The target was a DUF3859 domain-containing protein from Bacillales: MDTDAQVVVQFEFRRITGVHPVTVVWHAPNKKIAQVSEHLLFADEENESVRMWFWLDLNQEDRQKMLGNWKIQLLIDGDYILEDTFAVHHMELYSSDGQALEI

The starting binder was a nanobody, numbered sequentially along its chain: QVQLVESGGGLVRTGGSLRLSCAASGSSLGEYIVKWYRQAPGLQREWIATIYVLGYSSYASSVEGRFTGSRENEETVYLYLNNLEPEDTAVYYCEVLDLVESKKYWGQGTQVTVSS

Predicted structure:
Amino acid sequence: MDTDAQVVVQFEFRRITGVHPVTVVWHAPNKKIAQVSEHLLFADEENESVRMWFWLDLNQEDRQKMLGNWKIQLLIDGDYILEDTFAVHHMELYSSDGQALEI
Amino acid sequence: QVQLVESGGGLVRTGGSLRLSCAASGSSLGEYIVKWYRQAPGLQREWIATIYVLGYSSYASSVEGRFTGSRENEETVYLYLNNLEPEDTAVYYCEVLDLVESKKYWGQGTQVTVSS
């Protein structure tokens, strides 16, 4: 990847024990679901906080579809918990002769 | 608006098997978490299974090992009921959370009756 073009989100979970499937749903600017990320959370009973990271790769072929406002939704055990938004702006690529390319 | 239809219920003897189906009209379920519940007469609705998008499944202890959820295609979610007992008699429902509208949708249910 030429610019490490990823969106990384981190969630911190507290007061949770056991094994819980965690789901992050990534909504593209066109309002369609672009990606679903799922991982198992493992937590001890010792009241630890647990951190999890989720990634969205922006180097997909339809780069114009990546520009704009995104929404993520977080689910635990299939239950809706929260949502948040972020924006993706212009990405520039350079040709081998140094000219800027617009995505 | 999502409309869900459960099917595959019926009358079976103890030890029998059924396959329940959950489908959405006008939409696929391939990117949605699907939950299964059941309700026996006079009882509260009981969660029995969650079928996650990427291959995980969770089961209530009362059905674990006997019931298995499956995504065999992108349109339909299945719940296989094996080694059925009379206590499994209930109306079975699937539920989908509409993530855009933050609304839950339920089907009409499908009756499962297990005779001795």
């Amino acid at each position: 990847m030429d610019t490490d073009a990823q969106v990384v989100v981190q969630f911190e979970f507290r007061r949770i024990t056991g094994v819980h499937p965690v789901t992050v749903v990534w909504h593209a600017p066109n309002k369609k679901i672009a990606q679903v990320s799922e991982h198992l959370l493992f937590a001890d009973e010792e009241n630890e906080s647990v951190r999890m990271w989720f990634w969205l790769d922006l180097n997909q072929e339809d780069r114009q579809k990546m520009l704009g406002n995104w929404k993520i939704q977080l689910l635990i055990d299939g239950d809706y918990i929260l949502e948040d938004t972020f924006a993706v702006h212009h990405m520039e690529l350079y040709s081998s002769d140094g000219q800027a390319l617009e995505i | 608006q999502v409309q869900l239809v459960e099917s595959g219920g019926g009358l079976v003897r103890t030890g029998g098997s059924l396959r329940l189906s959950c489908a959405a009209s006008g939409s696929s379920l391939g990117e949605y978490i699907v939950k299964w519940y059941r309700q026996a007469p006079g009882l509260q609705r009981e969660w029995i299974a969650t079928i996650y998008v990427l291959g995980y499944s969770s089961y209530a202890s009362s059905v674990e090992g006997r019931f298995t959820g499956s995504r065999e295609n992108e349109e339909t979610v299945y719940l296989y009921l094996n080694n059925l007992e009379p206590e499994d008699t209930a109306v079975y429902y699937c539920e989908v959370l509409d993530l855009v509208e933050s609304k839950k949708y339920w089907g009409q249910g499908t009756q499962v009756t297990v005779s001795s």

The site consisted mostly of target strands, with hydrophobic side chains such as Val25, Ile33, Val36 and Leu75 among polar ones such as Glu38 and Gln73, plus a loop at Asp77 and Gly78. All three of the binder's CDR loops reached it. Every structure and outcome here was computed, and none was measured. Each mutant was compared with the parent, the best design up to that point.

The first mutant changed leucine 97 to alanine and leucine 99 to isoleucine, both in CDR3. Leu97 had grazed target Leu75 and Tyr80, while Leu99 lay against target Val25, Leu75 and Gln73, with a backbone hydrogen bond to the last. The predicted verdict was destabilizing for binding. No reliable pose emerged; shortening one leucine and reshaping the other may have spoiled the hydrophobic fit.

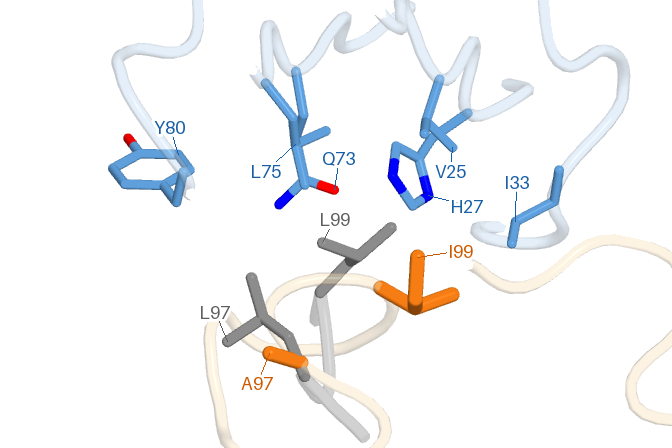
Leucine 97 to alanine and leucine 99 to isoleucine near target Val25, Leu75 and Tyr80, with old side chains gray, new ones orange and target residues blue. These views use one predicted model apiece and draw its polar contacts as dashes; the text follows the consensus of the predictions, so the two can differ.

Serine 58 to proline altered a CDR2 residue that only brushed target Pro21. Per the model, this probably impaired recognition. The binder could not be placed with confidence, perhaps because proline restricts the backbone and removes its amide hydrogen.

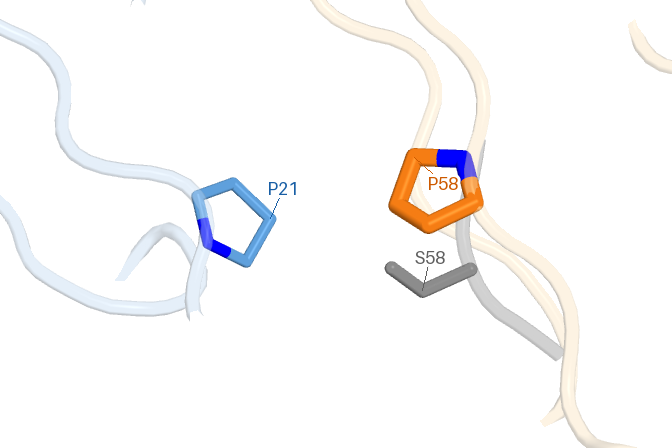
Serine 58 to proline beside target Pro21.

Serine 58 to asparagine was then paired with leucine 97 to isoleucine, at positions lightly touching target Pro21 and target Leu75 and Tyr80, respectively. Predicted affinity rose sharply, and this mutant became the parent. Asn58 still only brushed Pro21, but Ile97 packed against Tyr80. Binder Tyr56 gained target Pro21, Val100 reached target Ile33, and Ser102 hydrogen-bonded to target Gln73, while binder Ile33 and Tyr52 lost some packing. The interface seemed to have resettled, with neither change separately creditable.

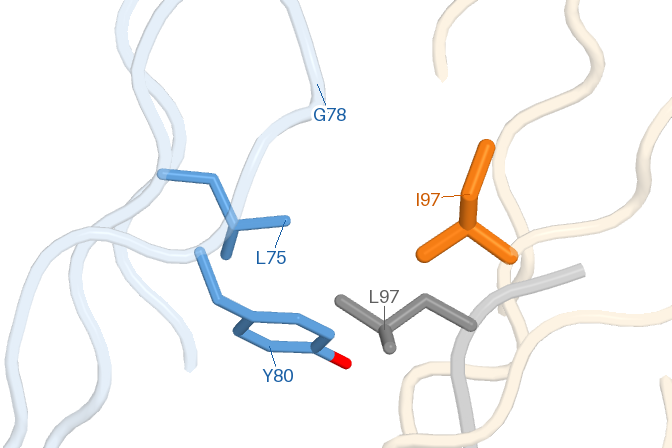
Leucine 97 to isoleucine near target Leu75, Gly78 and Tyr80.

Next came serine 57 to alanine with isoleucine 97 to leucine. Ser57, in CDR2, had no lasting target contact, and Ile97 rested on target Tyr80. The calculation predicted much weaker binding and gave no dependable pose. Losing the isoleucine's fit might have contributed, but the changes were confounded.

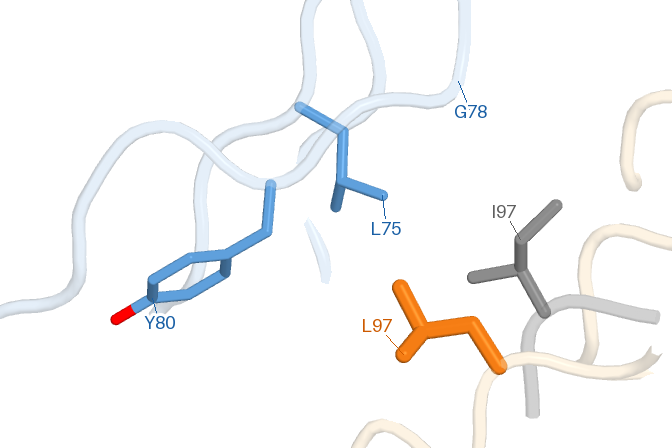
Isoleucine 97 to leucine near target Leu75, Gly78 and Tyr80.

Serine 57 to alanine was also made alone, again removing a hydroxyl with no steady partner on the target. This mutant was expected to associate less readily than the parent. Ala57 made no steady contact either, so the contacts did not explain the loss.

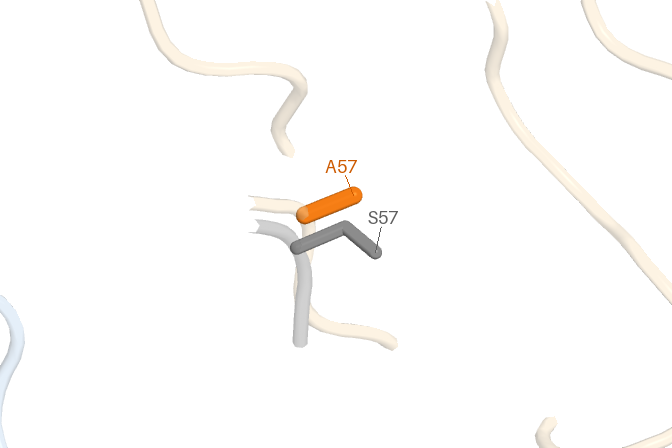
Serine 57 to alanine, with no target residue close enough to draw.

In CDR3, aspartate 98 to glutamine, leucine 99 to methionine and valine 100 to glutamate came together. Asp98 had a backbone hydrogen bond to target Tyr80, Leu99 covered target Val25 and Leu75, and Val100 touched target Ile33. Binding was, as a tentative prediction, greatly reduced. No pose was convincing; a flexible methionine and a new charge may have suited these greasy surfaces poorly.

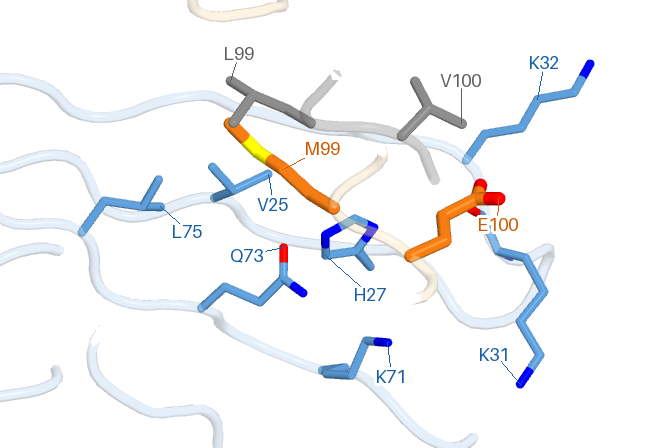
Leucine 99 to methionine and valine 100 to glutamate near target Val25, Lys31, Lys32 and Leu75.

Lysine 35 to leucine, in CDR1, accompanied asparagine 58 to serine. Lys35 had formed a salt bridge with target Asp79, hydrogen-bonded to the backbone of Asp77 and packed on Gly78; Asn58 skimmed target Pro21. The computed verdict was strongly destabilizing, with no trustworthy pose. The likelier cause was Leu35, which could supply neither charge nor side-chain hydrogen bond to that acidic patch.

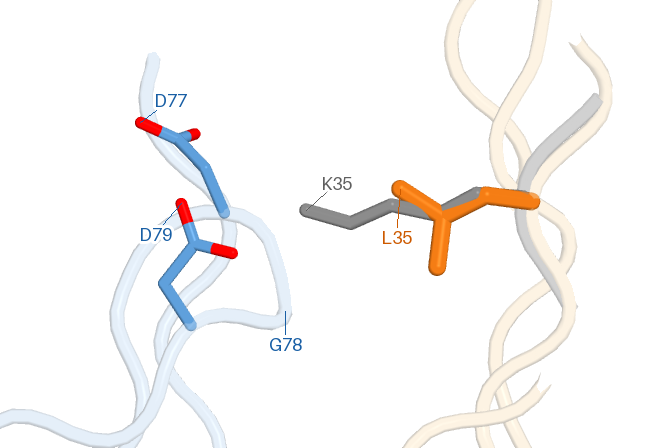
Lysine 35 to leucine, laid onto the parent's pose, near target Asp77, Gly78 and Asp79.

Tyrosine 56 to histidine replaced a CDR2 ring resting on target Pro21 and Leu40. According to the model, recognition probably suffered severely. No clear pose remained, suggesting that a smaller, more polar ring covered these nonpolar residues inadequately.

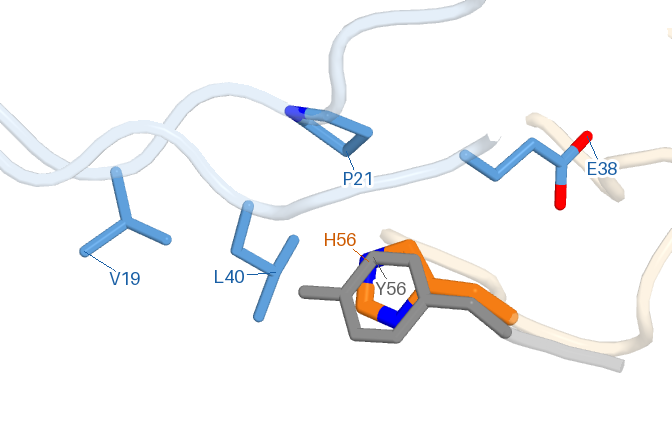
Tyrosine 56 to histidine near target Val19, Pro21, Glu38 and Leu40.

Another mutant combined isoleucine 33 to glutamate, tyrosine 56 to isoleucine and leucine 99 to serine. Binder Ile33, in CDR1, had grazed target Thr23, Leu75 and Gly78; Tyr56 lay on target Pro21 and Leu40, and Leu99 on target Val25 and Leu75. Predicted affinity fell steeply, and the pose was uncertain. Hydrophobic surface had been removed from every CDR, which plausibly sufficed.

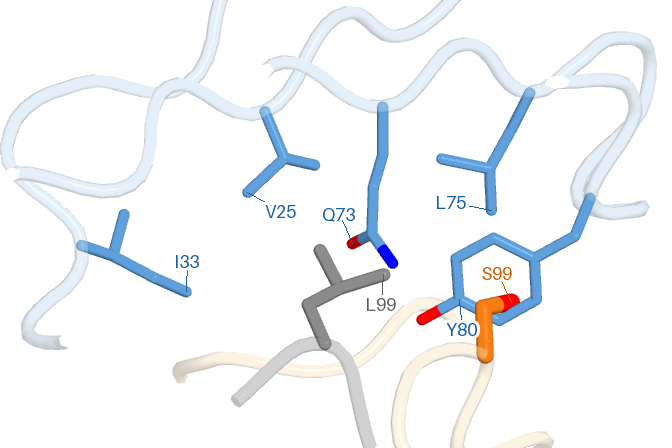
Leucine 99 to serine, laid onto the parent's pose, near target Val25, Gln73 and Leu75.

Leucine 99 to methionine returned with valine 100 to tryptophan, altering the residues on target Val25 and Leu75 and on target Ile33. The pair was predicted to weaken binding greatly. With no reliable pose, one could only infer that shape mattered here, since both replacements were hydrophobic.

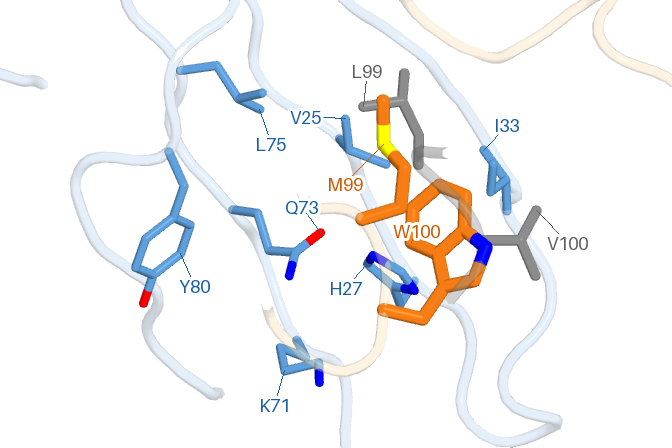
Leucine 99 to methionine and valine 100 to tryptophan near target Val25, His27, Ile33 and Leu75.

Glutamate 31 to tyrosine, in CDR1, joined isoleucine 97 to leucine and valine 100 to glutamine. Glu31 and Val100 had both touched target Ile33, and Ile97 target Tyr80. This mutant was expected to associate far more readily and became the parent. Tyr31 covered target Ile33 and Val36, while Gln100 kept its packing and hydrogen-bonded to the backbone of target Lys31 and Ile33. Leu97 stayed on Tyr80, so isoleucine was not required. Binder Val53 added packing on target Glu38, and Ser102 a hydrogen bond to Tyr80. The broad ring and the amide were plausible contributors, though neither was isolated.

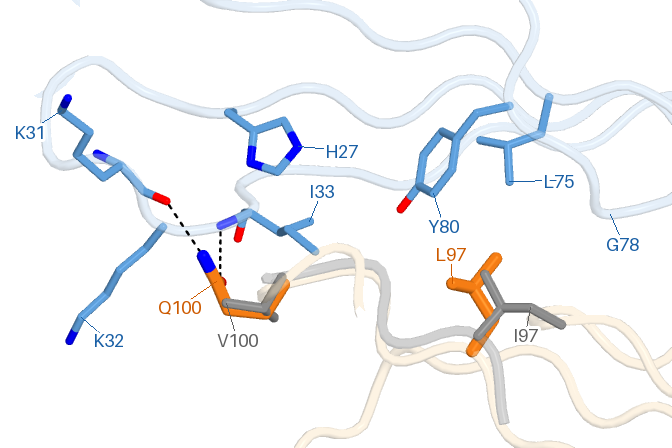
Valine 100 to glutamine and isoleucine 97 to leucine near target Lys31, Ile33 and Tyr80.

Tyrosine 31 to serine, tyrosine 56 to valine and leucine 99 to isoleucine followed. The old residues had covered target Ile33 and Val36, Pro21 and Leu40, and Val25 and Leu75, respectively. Modelled binding was much reduced. No pose was dependable, probably because both rings were removed while position 99 was reshaped.

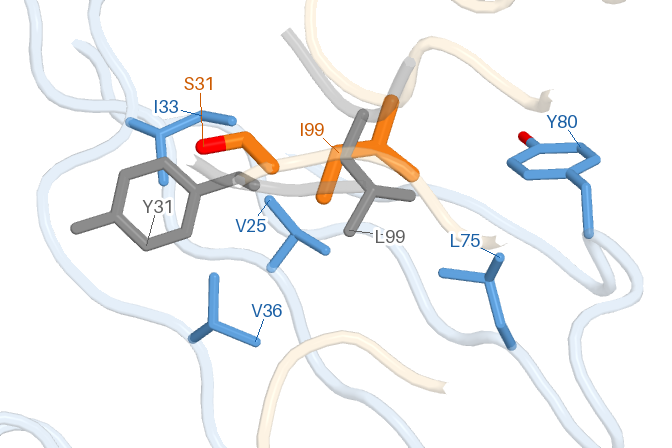
Leucine 99 to isoleucine and tyrosine 31 to serine near target Val25, Ile33, Val36 and Leu75.

Asparagine 58 to isoleucine came with glutamine 100 to alanine. Asn58 had brushed target Pro21, and Gln100 bonded to the backbone of target Lys31 and Ile33. The prediction was destabilizing for binding. Ile58 packed on Pro21 and binder Tyr52 gained a hydrogen bond to the backbone of target Gly78, but Ala100 only skimmed target His27 and Ile33. Losing the glutamine's bonds apparently outweighed the gains.

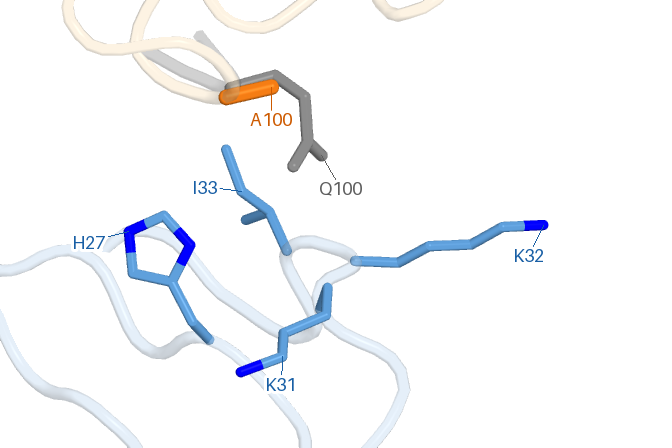
Glutamine 100 to alanine near target His27, Lys31, Lys32 and Ile33.

Tyrosine 31 to lysine and tyrosine 56 to phenylalanine altered the rings on target Ile33 and Val36 and on target Pro21 and Leu40. The model suggested impaired recognition. Lys31 of the binder kept both partners, but Phe56 retained only Leu40, and binder Val53 stopped packing on target Glu38. The missing hydroxyl or the poorer cover from lysine could have been responsible.

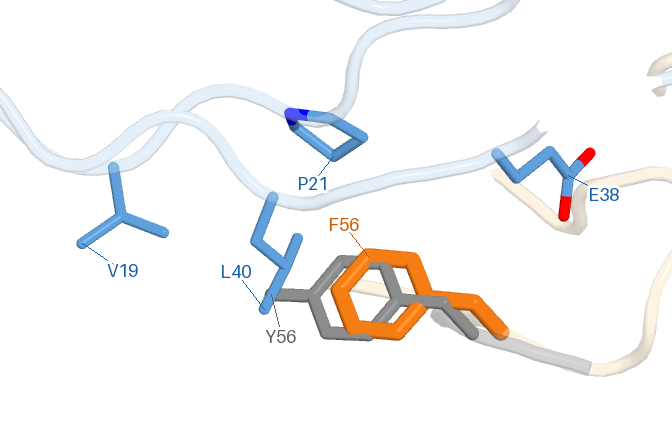
Tyrosine 56 to phenylalanine near target Val19, Pro21, Glu38 and Leu40.

Valine 53 to tyrosine, in CDR2, was paired with serine 102 to histidine, in CDR3. Val53 had touched target Val36 and Glu38, with a backbone hydrogen bond to Glu38; Ser102 bonded to target Gln73 and Tyr80. Predicted affinity went down. Tyr53 kept only Val36, and His102 still touched Tyr80 but bonded only to Gln73. The larger rings may have disturbed the hydrogen-bond geometry.

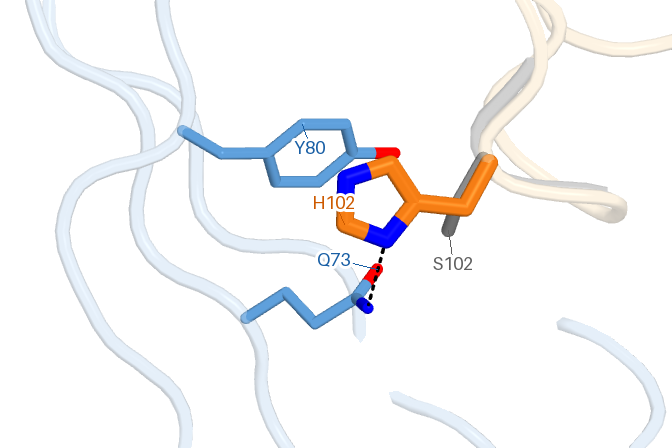
Serine 102 to histidine near target Gln73 and Tyr80.

Leucine 54 to lysine, leucine 97 to phenylalanine and aspartate 98 to arginine came next. Leu54, in CDR2, had packed on target Glu38 and bonded to it through the backbone; Leu97 rested on target Tyr80, which Asp98 grazed. The calculation predicted weaker binding. Lys54 kept its contacts and added target Val36, without a salt bridge to Glu38. Phe97 moved to target Leu75, while Arg98 and Ser102 lost Tyr80. Despite some new packing elsewhere, releasing Tyr80 was the likely cost.

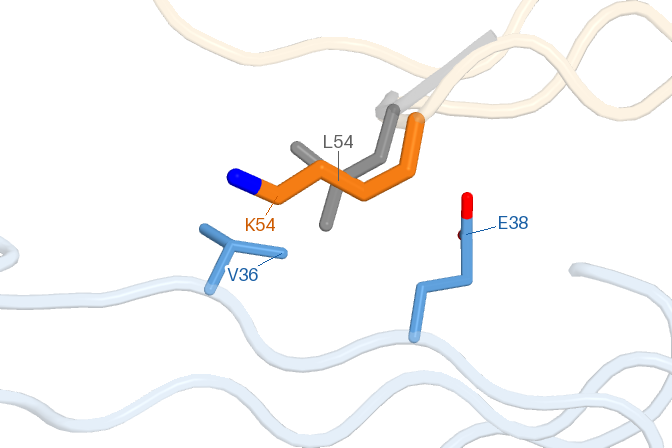
Leucine 54 to lysine near target Val36 and Glu38.

Tyrosine 52 to glycine removed a CDR2 ring lying on target Pro21 and Asp77. The mutant was expected to associate more readily and became the parent. Gly52 only grazed target Glu38, but binder Ile33 now packed on target Thr23 and Gly78, and Thr50 on target Asp77. Although binder Val53 and Tyr56 lost some packing, removing the ring seemingly let its neighbors approach.

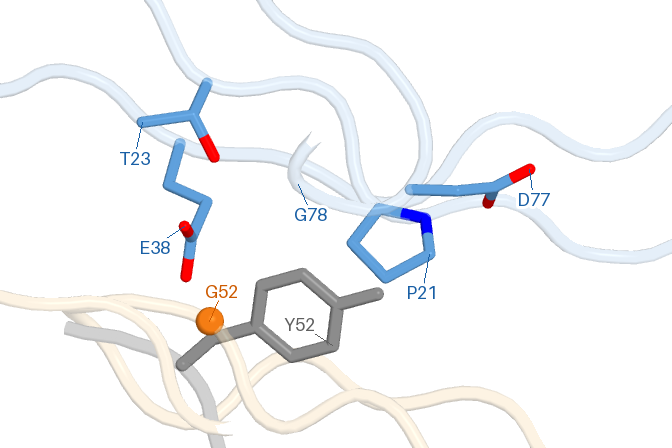
Tyrosine 52 to glycine near target Pro21, Thr23, Glu38 and Asp77.

Glycine 52 to tyrosine was combined with serine 57 to leucine. Gly52 had skimmed target Glu38, and Ser57 now brushed target Val19, Pro21 and Leu40. Binding was tentatively predicted to decline. Tyr52 regained Pro21 and Asp77, while Leu57 found no steady partner. Binder Ile33 lost target Thr23, Thr50 lost Asp77, and Gly55 lost its backbone bond to Glu38, consistent with the ring acting as a spacer.

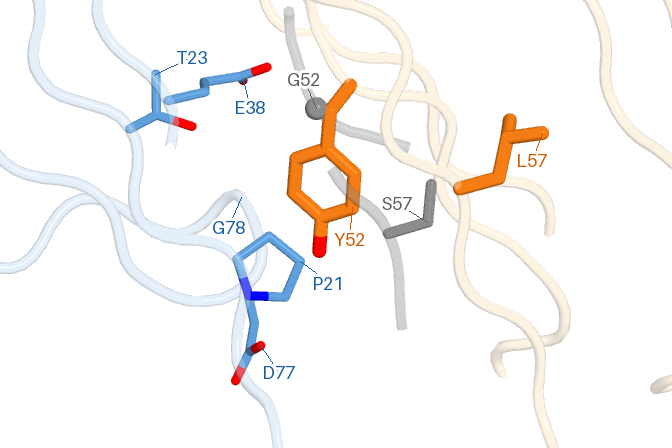
Glycine 52 to tyrosine and serine 57 to leucine near target Pro21, Thr23, Glu38 and Asp77.

Asparagine 58 to serine accompanied serine 102 to arginine. In this parent Asn58 packed on target Val19 and Pro21 and hydrogen-bonded to Asp77 and the Val19 backbone; Ser102 touched and bonded to target Tyr80. The computed verdict was roughly neutral, and the parent was retained. Both new residues kept the packing without the hydrogen bonds, suggesting those bonds added little overall.

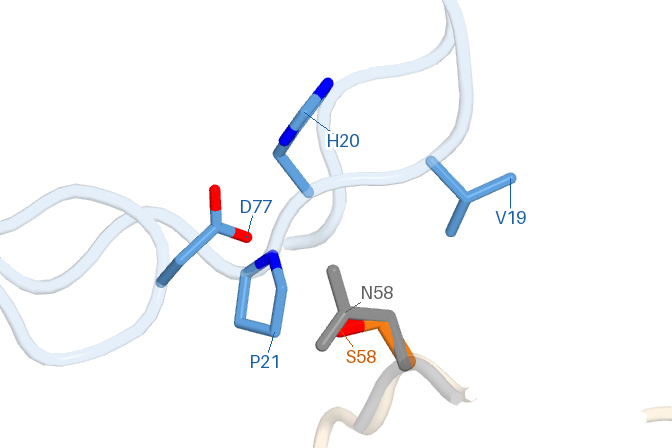
Asparagine 58 to serine near target Val19, His20, Pro21 and Asp77.

The best design, with a confidently modelled interface and far better predicted binding than the start, carried Tyr31, Gly52, Asn58 and Gln100, with leucine restored at 97: QVQLVESGGGLVRTGGSLRLSCAASGSSLGYYIVKWYRQAPGLQREWIATIGVLGYSNYASSVEGRFTGSRENEETVYLYLNNLEPEDTAVYYCEVLDLQESKKYWGQGTQVTVSS

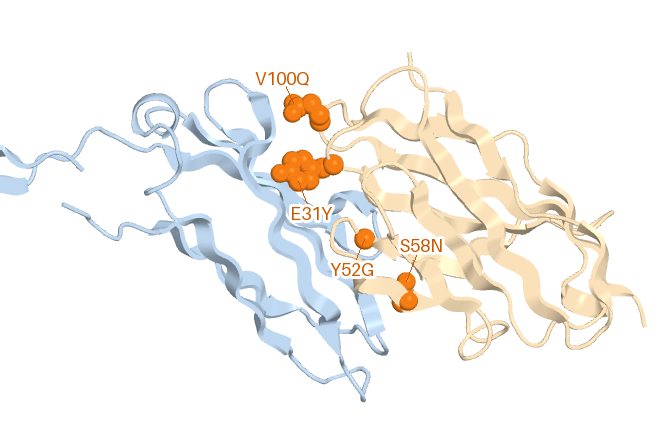
The final complex, with the target pale blue, the binder pale orange and side chains differing from the start as orange spheres.

The predictions favored a binder with well-fitted hydrophobic cover: Tyr31 over target Ile33 and Val36, Tyr56 over target Leu40, leucine or isoleucine at 97 on target Tyr80, and Leu99 on target Val25 and Leu75. Polar anchors completed the interface, with Lys35 at target Asp79, Gln100 bonding to the backbone of target Lys31 and Ile33, and the backbone of binder residues 53 to 56 bonding to target Glu38. Position 52 did better as glycine than as tyrosine, while 58 and 102 showed some tolerance.

Single changes argued against histidine at 56, alanine at 57 and proline at 58. Combined changes also cautioned against replacing Lys35 or Leu99, shortening Gln100, or putting aromatic bulk at 53, 97 or 100, although those effects were never isolated.